# Nucleoside Deaminase and an 85-Residue Minibinder: Questions at the Interface

## What is the target, and how does the starting design sit on it?

The target is a bacterial nucleoside deaminase, from a family of enzymes that remove amino groups from nucleosides. No protein described here has been made or tested; the structures are computed, and every effect on binding is a prediction.

Target sequence: MSTPAGARDHEPFIRAAIQEAAAAQEAGNPPFGAVLVGPDGAVMERAANTEAETGDCTGHAETNLVRVATQRHGDETLRDATLYASTEPCAMCAGAIFWARIGRVVFGLRAERLYEMKGNAGRQLSLSCREVLDRGNHAVAVVGPVLEDEAAAVFEEGGQ

Starting design, the binder: MSEERRIPIFKDYLEKMYEQLLYPESYPPSPQSLLKIYKAAKEALDNLSEELKEKYKKDGTTKEYFEALEEILRENGLLEEEKKQ

In silico complex, binder last:
């Protein structure tokens, strides 16, 4: 399969999302981050999880990002944008991505791997973001995992 | 929308098609998501000038991606038989 000319390298943007996740963790939040990147490669928005900080259970990185992005950018711009998430979006965030008209989501760590790393403890919403987005009436491309081991490392805090 | 803006939109869909065709077996795209990307890519191609449409139809990479997606979609009953006329 031939590689298209000028194909985007997703790794730097996944690393940027991982940096947002690390910042969330330093602030006492769950370690999830996201960045929004335009077709020209410019970072348009950044967001991190704010759940512990605000007490808002919907304060996921992707949902926080969508809330800001849809207030600042039009549908055409967002359709051509890519949301990079340190971890595969949950079903709630997939819905937010759909309603935002964002045309592509790229993620680092798969949700199932994260659940396994946590010993399958706590709340798990097993409906994948691809399953959610498949039910929509416009396309959202899903790409991942990308740099999965690096993305997973933020959850290994306290390890050696 | 100007021609200058239509070219990047089409190229973006070429990239999306490529990414879905080479996705790891552990997270394969669904036929429904492929159909939506295919239709959007075809519309973006059809919106180009006749000169640009001819250029990309002769492009081996563009042909490869459309043919691969079309094969998958036909195997899943999501595309009609090709027109003969």
């Amino acid at each position: 399969m031939s590689t298209p000319a000028g194909a985007r390298d997703h790794e730097p943007f996944i690393r940027a999302a991982i940096q947002e996740a690390a910042a969330a963790q330093e602030a006492g939040n769950p370690p999830f981050g996201a960045v929004l990147v335009g077709p020209d490669g410019a970072v348009m928005e950044r967001a991190a999880n704010t759940e512990a900080e605000t007490g808002d259970c919907t304060g996921h990185a992707e949902t926080n990002l969508v809330r800001v992005a849809t207030q600042r950018h039009g549908d055409e711009t967002l359709r051509d944008a890519t949301l990079y998430a340190s971890t595969e979006p949950c079903a709630m965030c997939a819905g937010a991505i759909f309603w935002a008209r964002i045309g592509r989501v790229v993620f680092g760590l798969r949700a199932e791997r994260l659940y396994e790393m946590k010993g399958n403890a706590g709340r798990q919403l097993s409906l994948s973001c691809r399953e959610v987005l498949d039910r929509g009436n416009h396309a959202v491309a899903v790409v991942g995992p990308v740099l999965e081991d690096e993305a997973a490392a933020v959850f290994e805090e306290g390890g050696q | 929308m100007s021609e200058e803006r239509r070219i990047p939109i089409f190229k973006d869909y070429l990239e999306k098609m490529y990414e879905q065709l080479l996705y790891p077996e552990s997270y394969p795209p669904s036929p429904q998501s492929l159909l939506k990307i295919y239709k959007a890519a075809k519309e973006a191609l059809d919106n180009l000038s006749e000169e640009l449409k001819e250029k990309y139809k002769k492009d081996g990479t563009t042909k490869e991606y459309f043919e691969a997606l079309e094969e998958i979609l036909r195997e899943n009953g999501l595309l009609e038989e090709e027109k003969k006329q």

The binder lies on the target mainly through its helix 1. There E15 and E19 form salt bridges with the target's R104, K16 packs on R104 and A141, and Y18 covers the target's first residues, M1 to P4. R5, near the start of the helix, pairs with the target's E76. After the helix, the loop residue Y27 meets E88, F107 and R130, and S30 hydrogen-bonds to D134. K36 and I37 on helix 2 reach the stretch from L133 to A141, while E64 and Y65 on helix 4 hold M1 and S2.

Each mutant below is compared with the parent, meaning the best design so far.

## E15L + E19L + L21F + P29S

What happens when two acids on helix 1 become leucines, L21 on the same helix becomes phenylalanine, and P29 in the following loop becomes serine?

Result: the mutant is far less likely to bind, by the model, and the parent stays. In the parent, E15 and E19 both pair with the target's R104; E15 also hydrogen-bonds to the backbone of R8, and E19 to H10. L21 packs on M1, and P29 only grazes R130. The model finds no reliable placement for the mutant, so its new contacts cannot be read. A likely reason is that leucine cannot answer the positive charge of R104, though the four mutations are not separated.

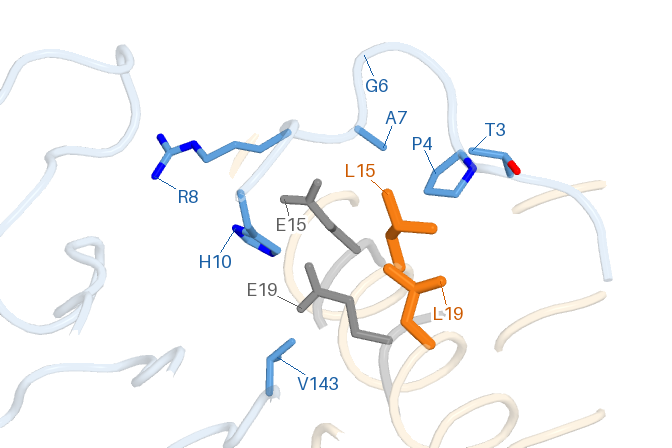
Close-up of E15L and E19L laid onto the parent's pose, old side chains gray, new ones orange and the target's residues blue, including T3, P4, R8, H10 and V143. Each close-up shows one of several predicted models, with close polar atoms joined by dashes; the text counts only contacts that most of the models share.

## L22S + P24M

What if, near the end of helix 1, L22 shrinks to a polar serine and P24 becomes methionine?

Result: predicted affinity rises, and both mutations carry forward into a new parent. L22 packs on the target's M1, and S22 scarcely reaches it. Position 24 has no lasting contact with the target before or after. The contacts therefore don't explain the gain, and the pair leaves open which mutation matters.

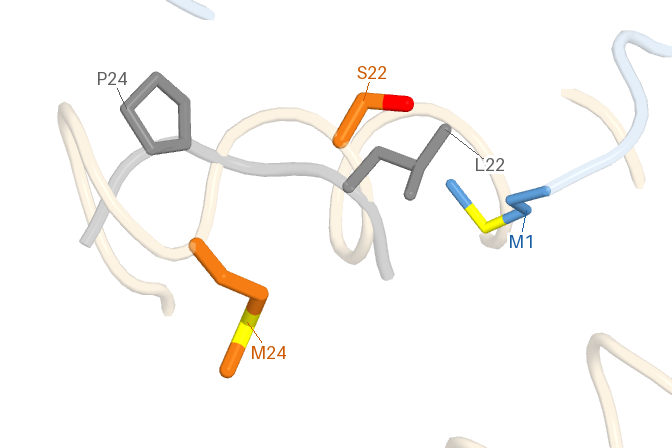
Close-up of L22S and P24M, with the target's M1.

## K16M + Y18N + Y27L + S30A

Can the binder give up a lysine and a tyrosine on helix 1, plus a tyrosine and a serine in the loop after it?

Result: predicted affinity falls a long way, so the parent is kept. K16 packs on the target's R104 and A141. Y18 packs on M1, S2, T3 and P4 and hydrogen-bonds to T3. Y27 packs on E88, F107, R130 and V142, with hydrogen bonds to E88 and R130, and S30 hydrogen-bonds to D134. Where the mutant would sit is too uncertain to list what replaces these. The loss plausibly reflects polar partners left unanswered, since leucine and alanine side chains cannot hydrogen-bond, but no single mutation can be blamed.

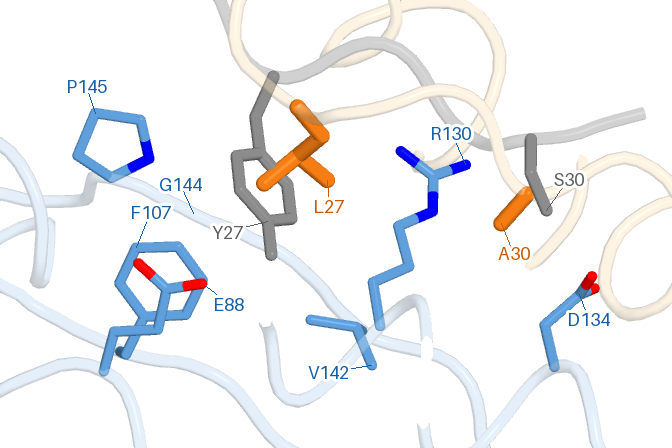
Close-up of Y27L and S30A, with the target's E88, F107, R130, D134, V142, G144 and P145.

## Q20H + Y23F + S26M + Y27S

How does the end of helix 1 tolerate Q20H, Y23F and S26M, together with Y27S in the loop?

Result: by the model, this mutant is much less likely to bind, and the parent does not change. Q20 hydrogen-bonds to the backbone of the target's V142, and Y23 packs on the run from V143 to V146. S26 sits at the edge of R110, G144 and P145, while Y27 covers E88, F107, R130 and V142. None of the replacements can be placed dependably. Serine is far smaller than tyrosine, so lost cover at position 27 may contribute; the other three mutations could matter as well.

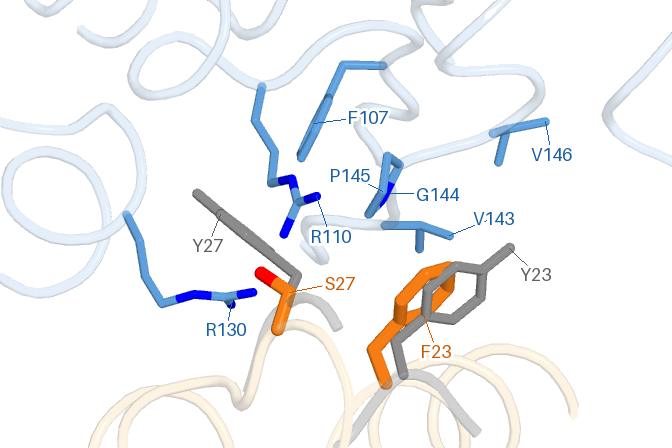
Close-up of Y27S and Y23F laid onto the parent's pose, with the target's F107, R110, R130, V143, G144, P145 and V146.

## E15M + Y23F + P29L + E64L

What follows when two acids, E15 on helix 1 and E64 on helix 4, turn greasy alongside Y23F and P29L?

Result: a large drop in predicted affinity leaves the parent in place. E15 has its salt bridge with the target's R104 and a hydrogen bond to the backbone of R8. Y23 packs on V143 to V146, E64 packs on M1, and P29 lies at the fringe of R130. The mutant's own contacts remain unknown, because its position on the target is unresolved. Methionine, like leucine, has no charge to offer R104, which may be part of the cost.

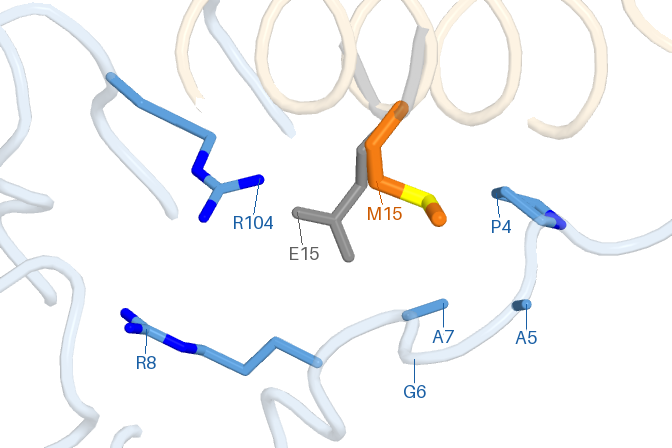
Close-up of E15M laid onto the parent's pose, with the target's P4, A5, G6, A7, R8 and R104.

## P8F

What does a large aromatic ring do in place of P8, near the start of helix 1?

Result: the mutant is far more likely to bind, by the model, and P8F joins the new parent. P8 has no lasting contact with the target, whereas F8 packs on P39 and D80. Elsewhere, K16 gains a hydrogen bond to the backbone of G103 and E64 one to S2, although R5 now lies near the like charge of R79. As this mutation stands alone, the gain belongs to it; the likely reason is that the broad, nonpolar ring covers target surface that proline leaves bare.

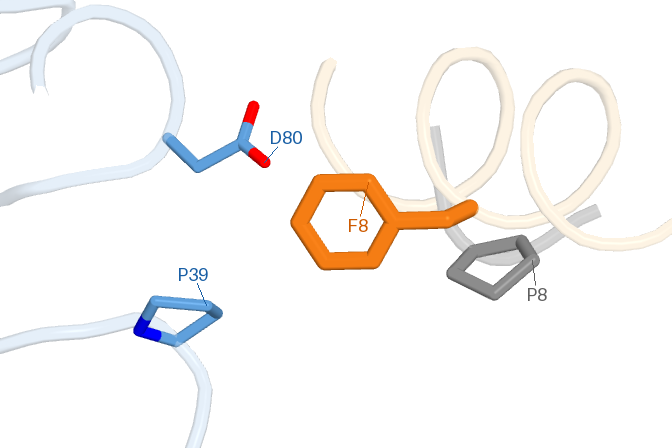
Close-up of P8F, with the target's P39 and D80.

## E19Q + L21I + S22V + P29Y

Does helix 1 accept a neutral glutamine at E19, with L21I and S22V beside it and P29Y in the loop?

Result: predicted affinity drops sharply, and the parent remains. E19 forms a salt bridge with the target's R104, hydrogen-bonds to H10 and packs on V143. L21 packs on M1, S22 just touches M1, and P29 just touches R130. The mutant has no trustworthy pose to compare. Glutamine keeps roughly the size of glutamate but loses its charge, so a weaker hold on R104 is a reasonable inference, not an isolated cause.

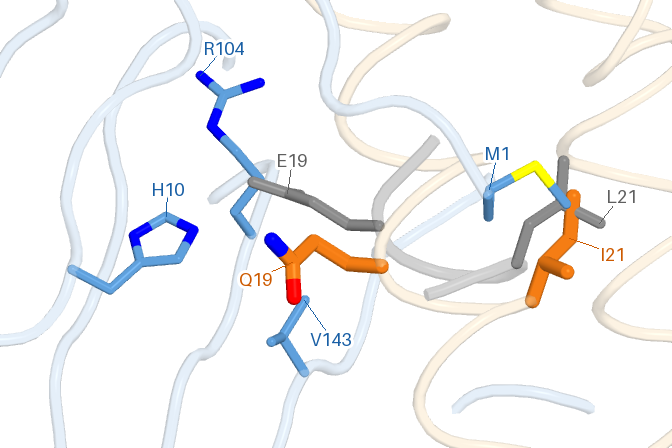
Close-up of E19Q and L21I, with the target's M1, H10, R104 and V143.

## L52Q

Does it matter if L52, on helix 3 and away from the target, becomes polar?

Result: predicted affinity holds steady, and the mutation is not kept. Neither L52 nor Q52 has a lasting contact with the target. S33 gains a hydrogen bond to the target's R130, with no visible benefit in the prediction. A near-neutral outcome fits a position outside the interface.

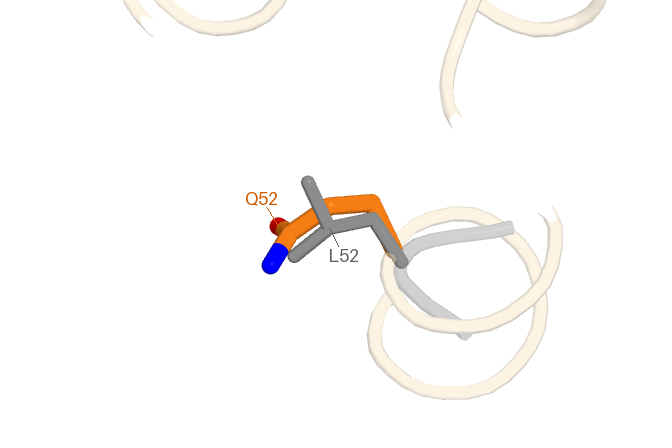
Close-up of L52Q, where no target residue is close enough to be drawn.

## E15S + K16T

What if two neighboring charged residues on helix 1 are cut down to small polar ones?

Result: the mutant is much less likely to bind, by the model, so the parent stands. E15 has a salt bridge with the target's R104 and a hydrogen bond to the backbone of R8; S15 merely brushes P4. K16 packs on R104 and A141 and hydrogen-bonds to the backbone of G103; T16 is left at the edge of A141. Y13 newly packs on R79, but Q20, S26 and I37 each lose a contact. The short, uncharged side chains probably cannot replace the reach and charge of the originals, though the pair does not divide the blame.

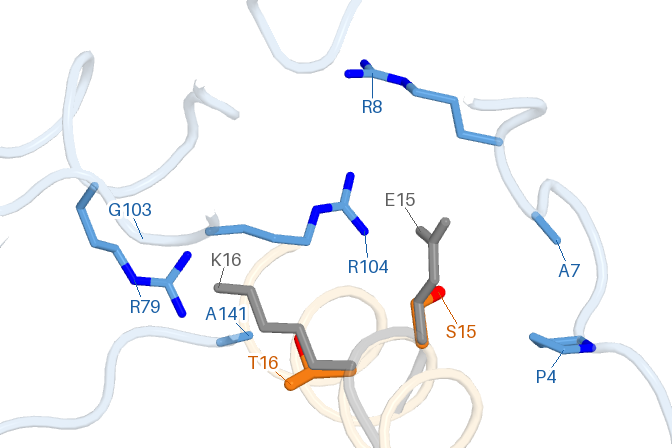
Close-up of K16T and E15S, with the target's P4, A7, R8, R79, G103, R104 and A141.

## R5E + S33R

How does the binder fare with its charge reversed at R5 on helix 1 and a new positive charge at S33 on helix 2?

Result: predicted affinity falls heavily, and the parent is unchanged. R5 packs on the target's E76 and forms a salt bridge with D80, despite lying near R79. S33 lightly touches R130 and D134. The model gives no clear account of how the mutant docks. One inference is charge: E5 would bring a negative group toward E76 and D80. Whether S33R also harms binding cannot be told.

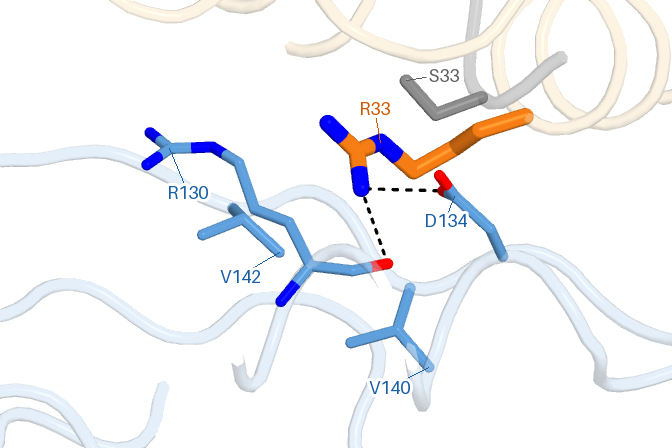
Close-up of S33R, with the target's R130, D134, V140 and V142.

## E19N + Q20R + S30Q + E64P

Can four polar contact positions, two on helix 1, one in the loop and one on helix 4, be exchanged at once?

Result: the model rates this mutant far less likely to bind, and the parent holds. E19 has its salt bridge with the target's R104 and hydrogen bond to H10. Q20 hydrogen-bonds to R130 and to the backbone of V142, S30 to D134, and E64 to S2. No new contacts can be assigned with any assurance. Asparagine is shorter than glutamate and uncharged, so losing the pairing with R104 is a plausible part of the fall, with three other mutations also in play.

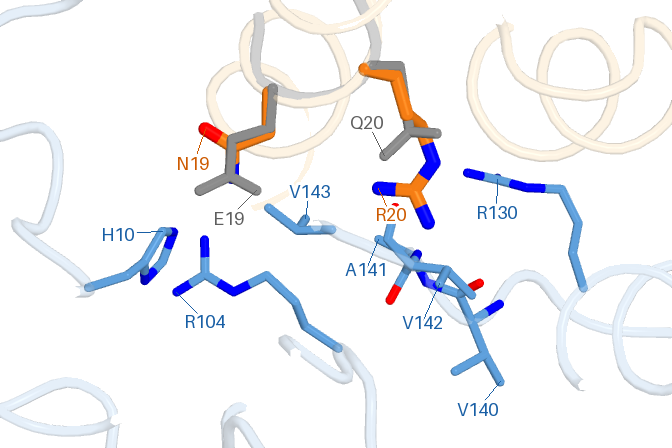
Close-up of E19N and Q20R laid onto the parent's pose, with the target's H10, R104, R130, V140, A141, V142 and V143.

## Y23T + S33T

What if Y23 on helix 1 gives up its ring, while S33 on helix 2 gains a methyl group?

Result: predicted affinity falls, plainly though not drastically, and the parent is retained. Y23 packs on the target's V143, G144 and V146; T23 keeps only V143. T33 gains a hydrogen bond to D134, yet K16 stops packing on R104 and K36 on D134. The smaller threonine probably covers too little surface at position 23, although the two mutations are tested together.

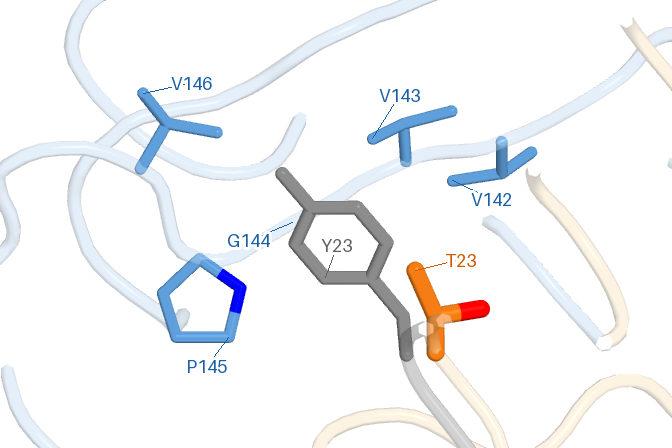
Close-up of Y23T, with the target's V142, V143, G144, P145 and V146.

## S22T + T61V

Do small swaps at S22 on helix 1 and T61 on helix 4 change anything?

Result: this mutant is about as likely to bind as the parent, by the model, and the parent stays. S22 touches the target's M1 only lightly, and T22 loses even that. Position 61 stays at the margin of S2 in both forms. With so little contact at stake, a flat outcome is unsurprising.

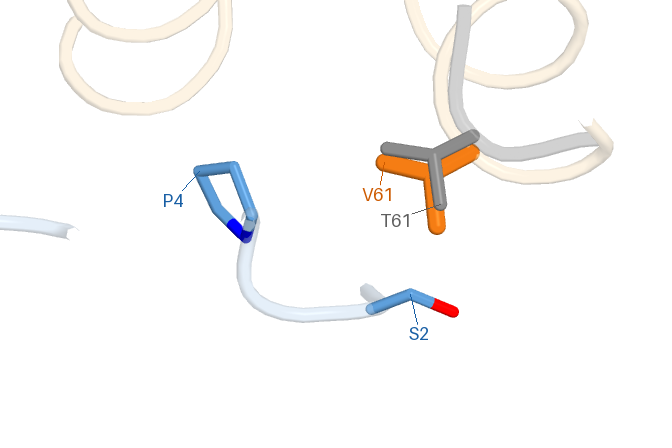
Close-up of T61V, with the target's S2 and P4.

## K11E + E25K + S26K + T62V

What comes of redistributing charge along helix 1, at positions 11, 25 and 26, and placing a valine at T62 on helix 4?

Result: the mutant is more likely to bind, by the model, and all four mutations enter the new parent. Positions 11, 25 and 62 have no lasting target contact before or after. S26 packs on the target's P145 and makes a backbone hydrogen bond to R110; K26 keeps neither. Y18 gains packing on S2, Y23 a hydrogen bond to the backbone of P145, and Y27 packing on P145, but E15 loses its hydrogen bond to the backbone of R8 and Y27 its bond to E88. This mixed exchange doesn't account for the gain, and no one mutation earns the credit.

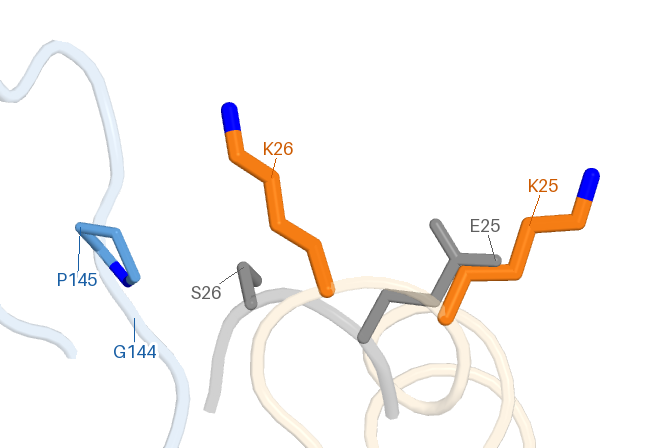
Close-up of S26K and E25K, with the target's G144 and P145.

## F8Y + P29F

Is a tyrosine as good as the phenylalanine at position 8, when P29 in the loop also becomes phenylalanine?

Result: predicted affinity falls far, and the parent is kept. Y8 still packs on the target's P39 and D80, as F8 does. P29 grazes R130, while F29 has no lasting contact. E15 regains its hydrogen bond to the backbone of R8, but Y23 loses its bond to the backbone of P145 and Y27 its packing on R110. These modest shifts don't explain so large a fall, nor show which mutation causes it.

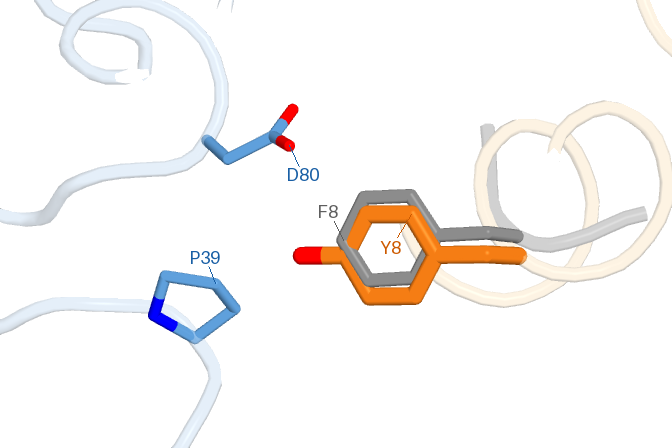
Close-up of F8Y, with the target's P39 and D80.

## Which design comes out best?

The overall best is the parent left standing after the last mutant. It differs from the starting design by P8F, K11E, L22S, P24M, E25K, S26K and T62V, and is far more likely to bind than that design, by the model.

Final design: MSEERRIFIFEDYLEKMYEQLSYMKKYPPSPQSLLKIYKAAKEALDNLSEELKEKYKKDGTVKEYFEALEEILRENGLLEEEKKQ

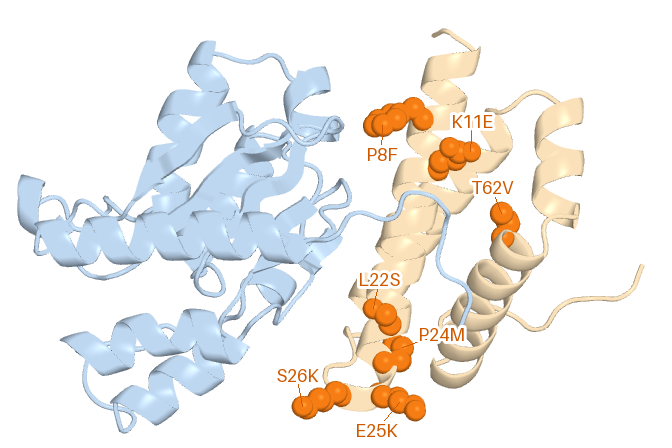
The whole final complex, target pale blue and binder pale orange, with the side chains that differ from the start shown as orange spheres.

## What does this target want from a binder?

The predictions favor a helix 1 that matches the target's charges. Near R104, they favor acids at E15 and E19: every mutant that neutralizes either one falls far, although always with other mutations present. K16 suits the same area, and a positive R5 suits E76 and D80, with the same caution about grouped mutations.

Aromatic cover is the other theme. F8 on P39 and D80 is the clearest lesson, because P8F is tested alone; tyrosine there is doubtful, not excluded. Y18 over M1 to P4, Y23 along V143 to P145, and Y27 beside R110 and P145 are best kept as tyrosines. Polar side chains at Q20, S30 and E64 have partners worth preserving, as does L21's packing on M1, but none of these is tested singly. K36, I37 and Y65 also make contacts in the final model and are never varied.

Avoid stripping charge from helix 1, and treat P29 warily: every mutant that changes it does far worse, always in company. Positions 22, 52 and 61 look more forgiving. The gains that include L22S and the charge changes at 11, 25 and 26 are useful leads, but their cause remains open.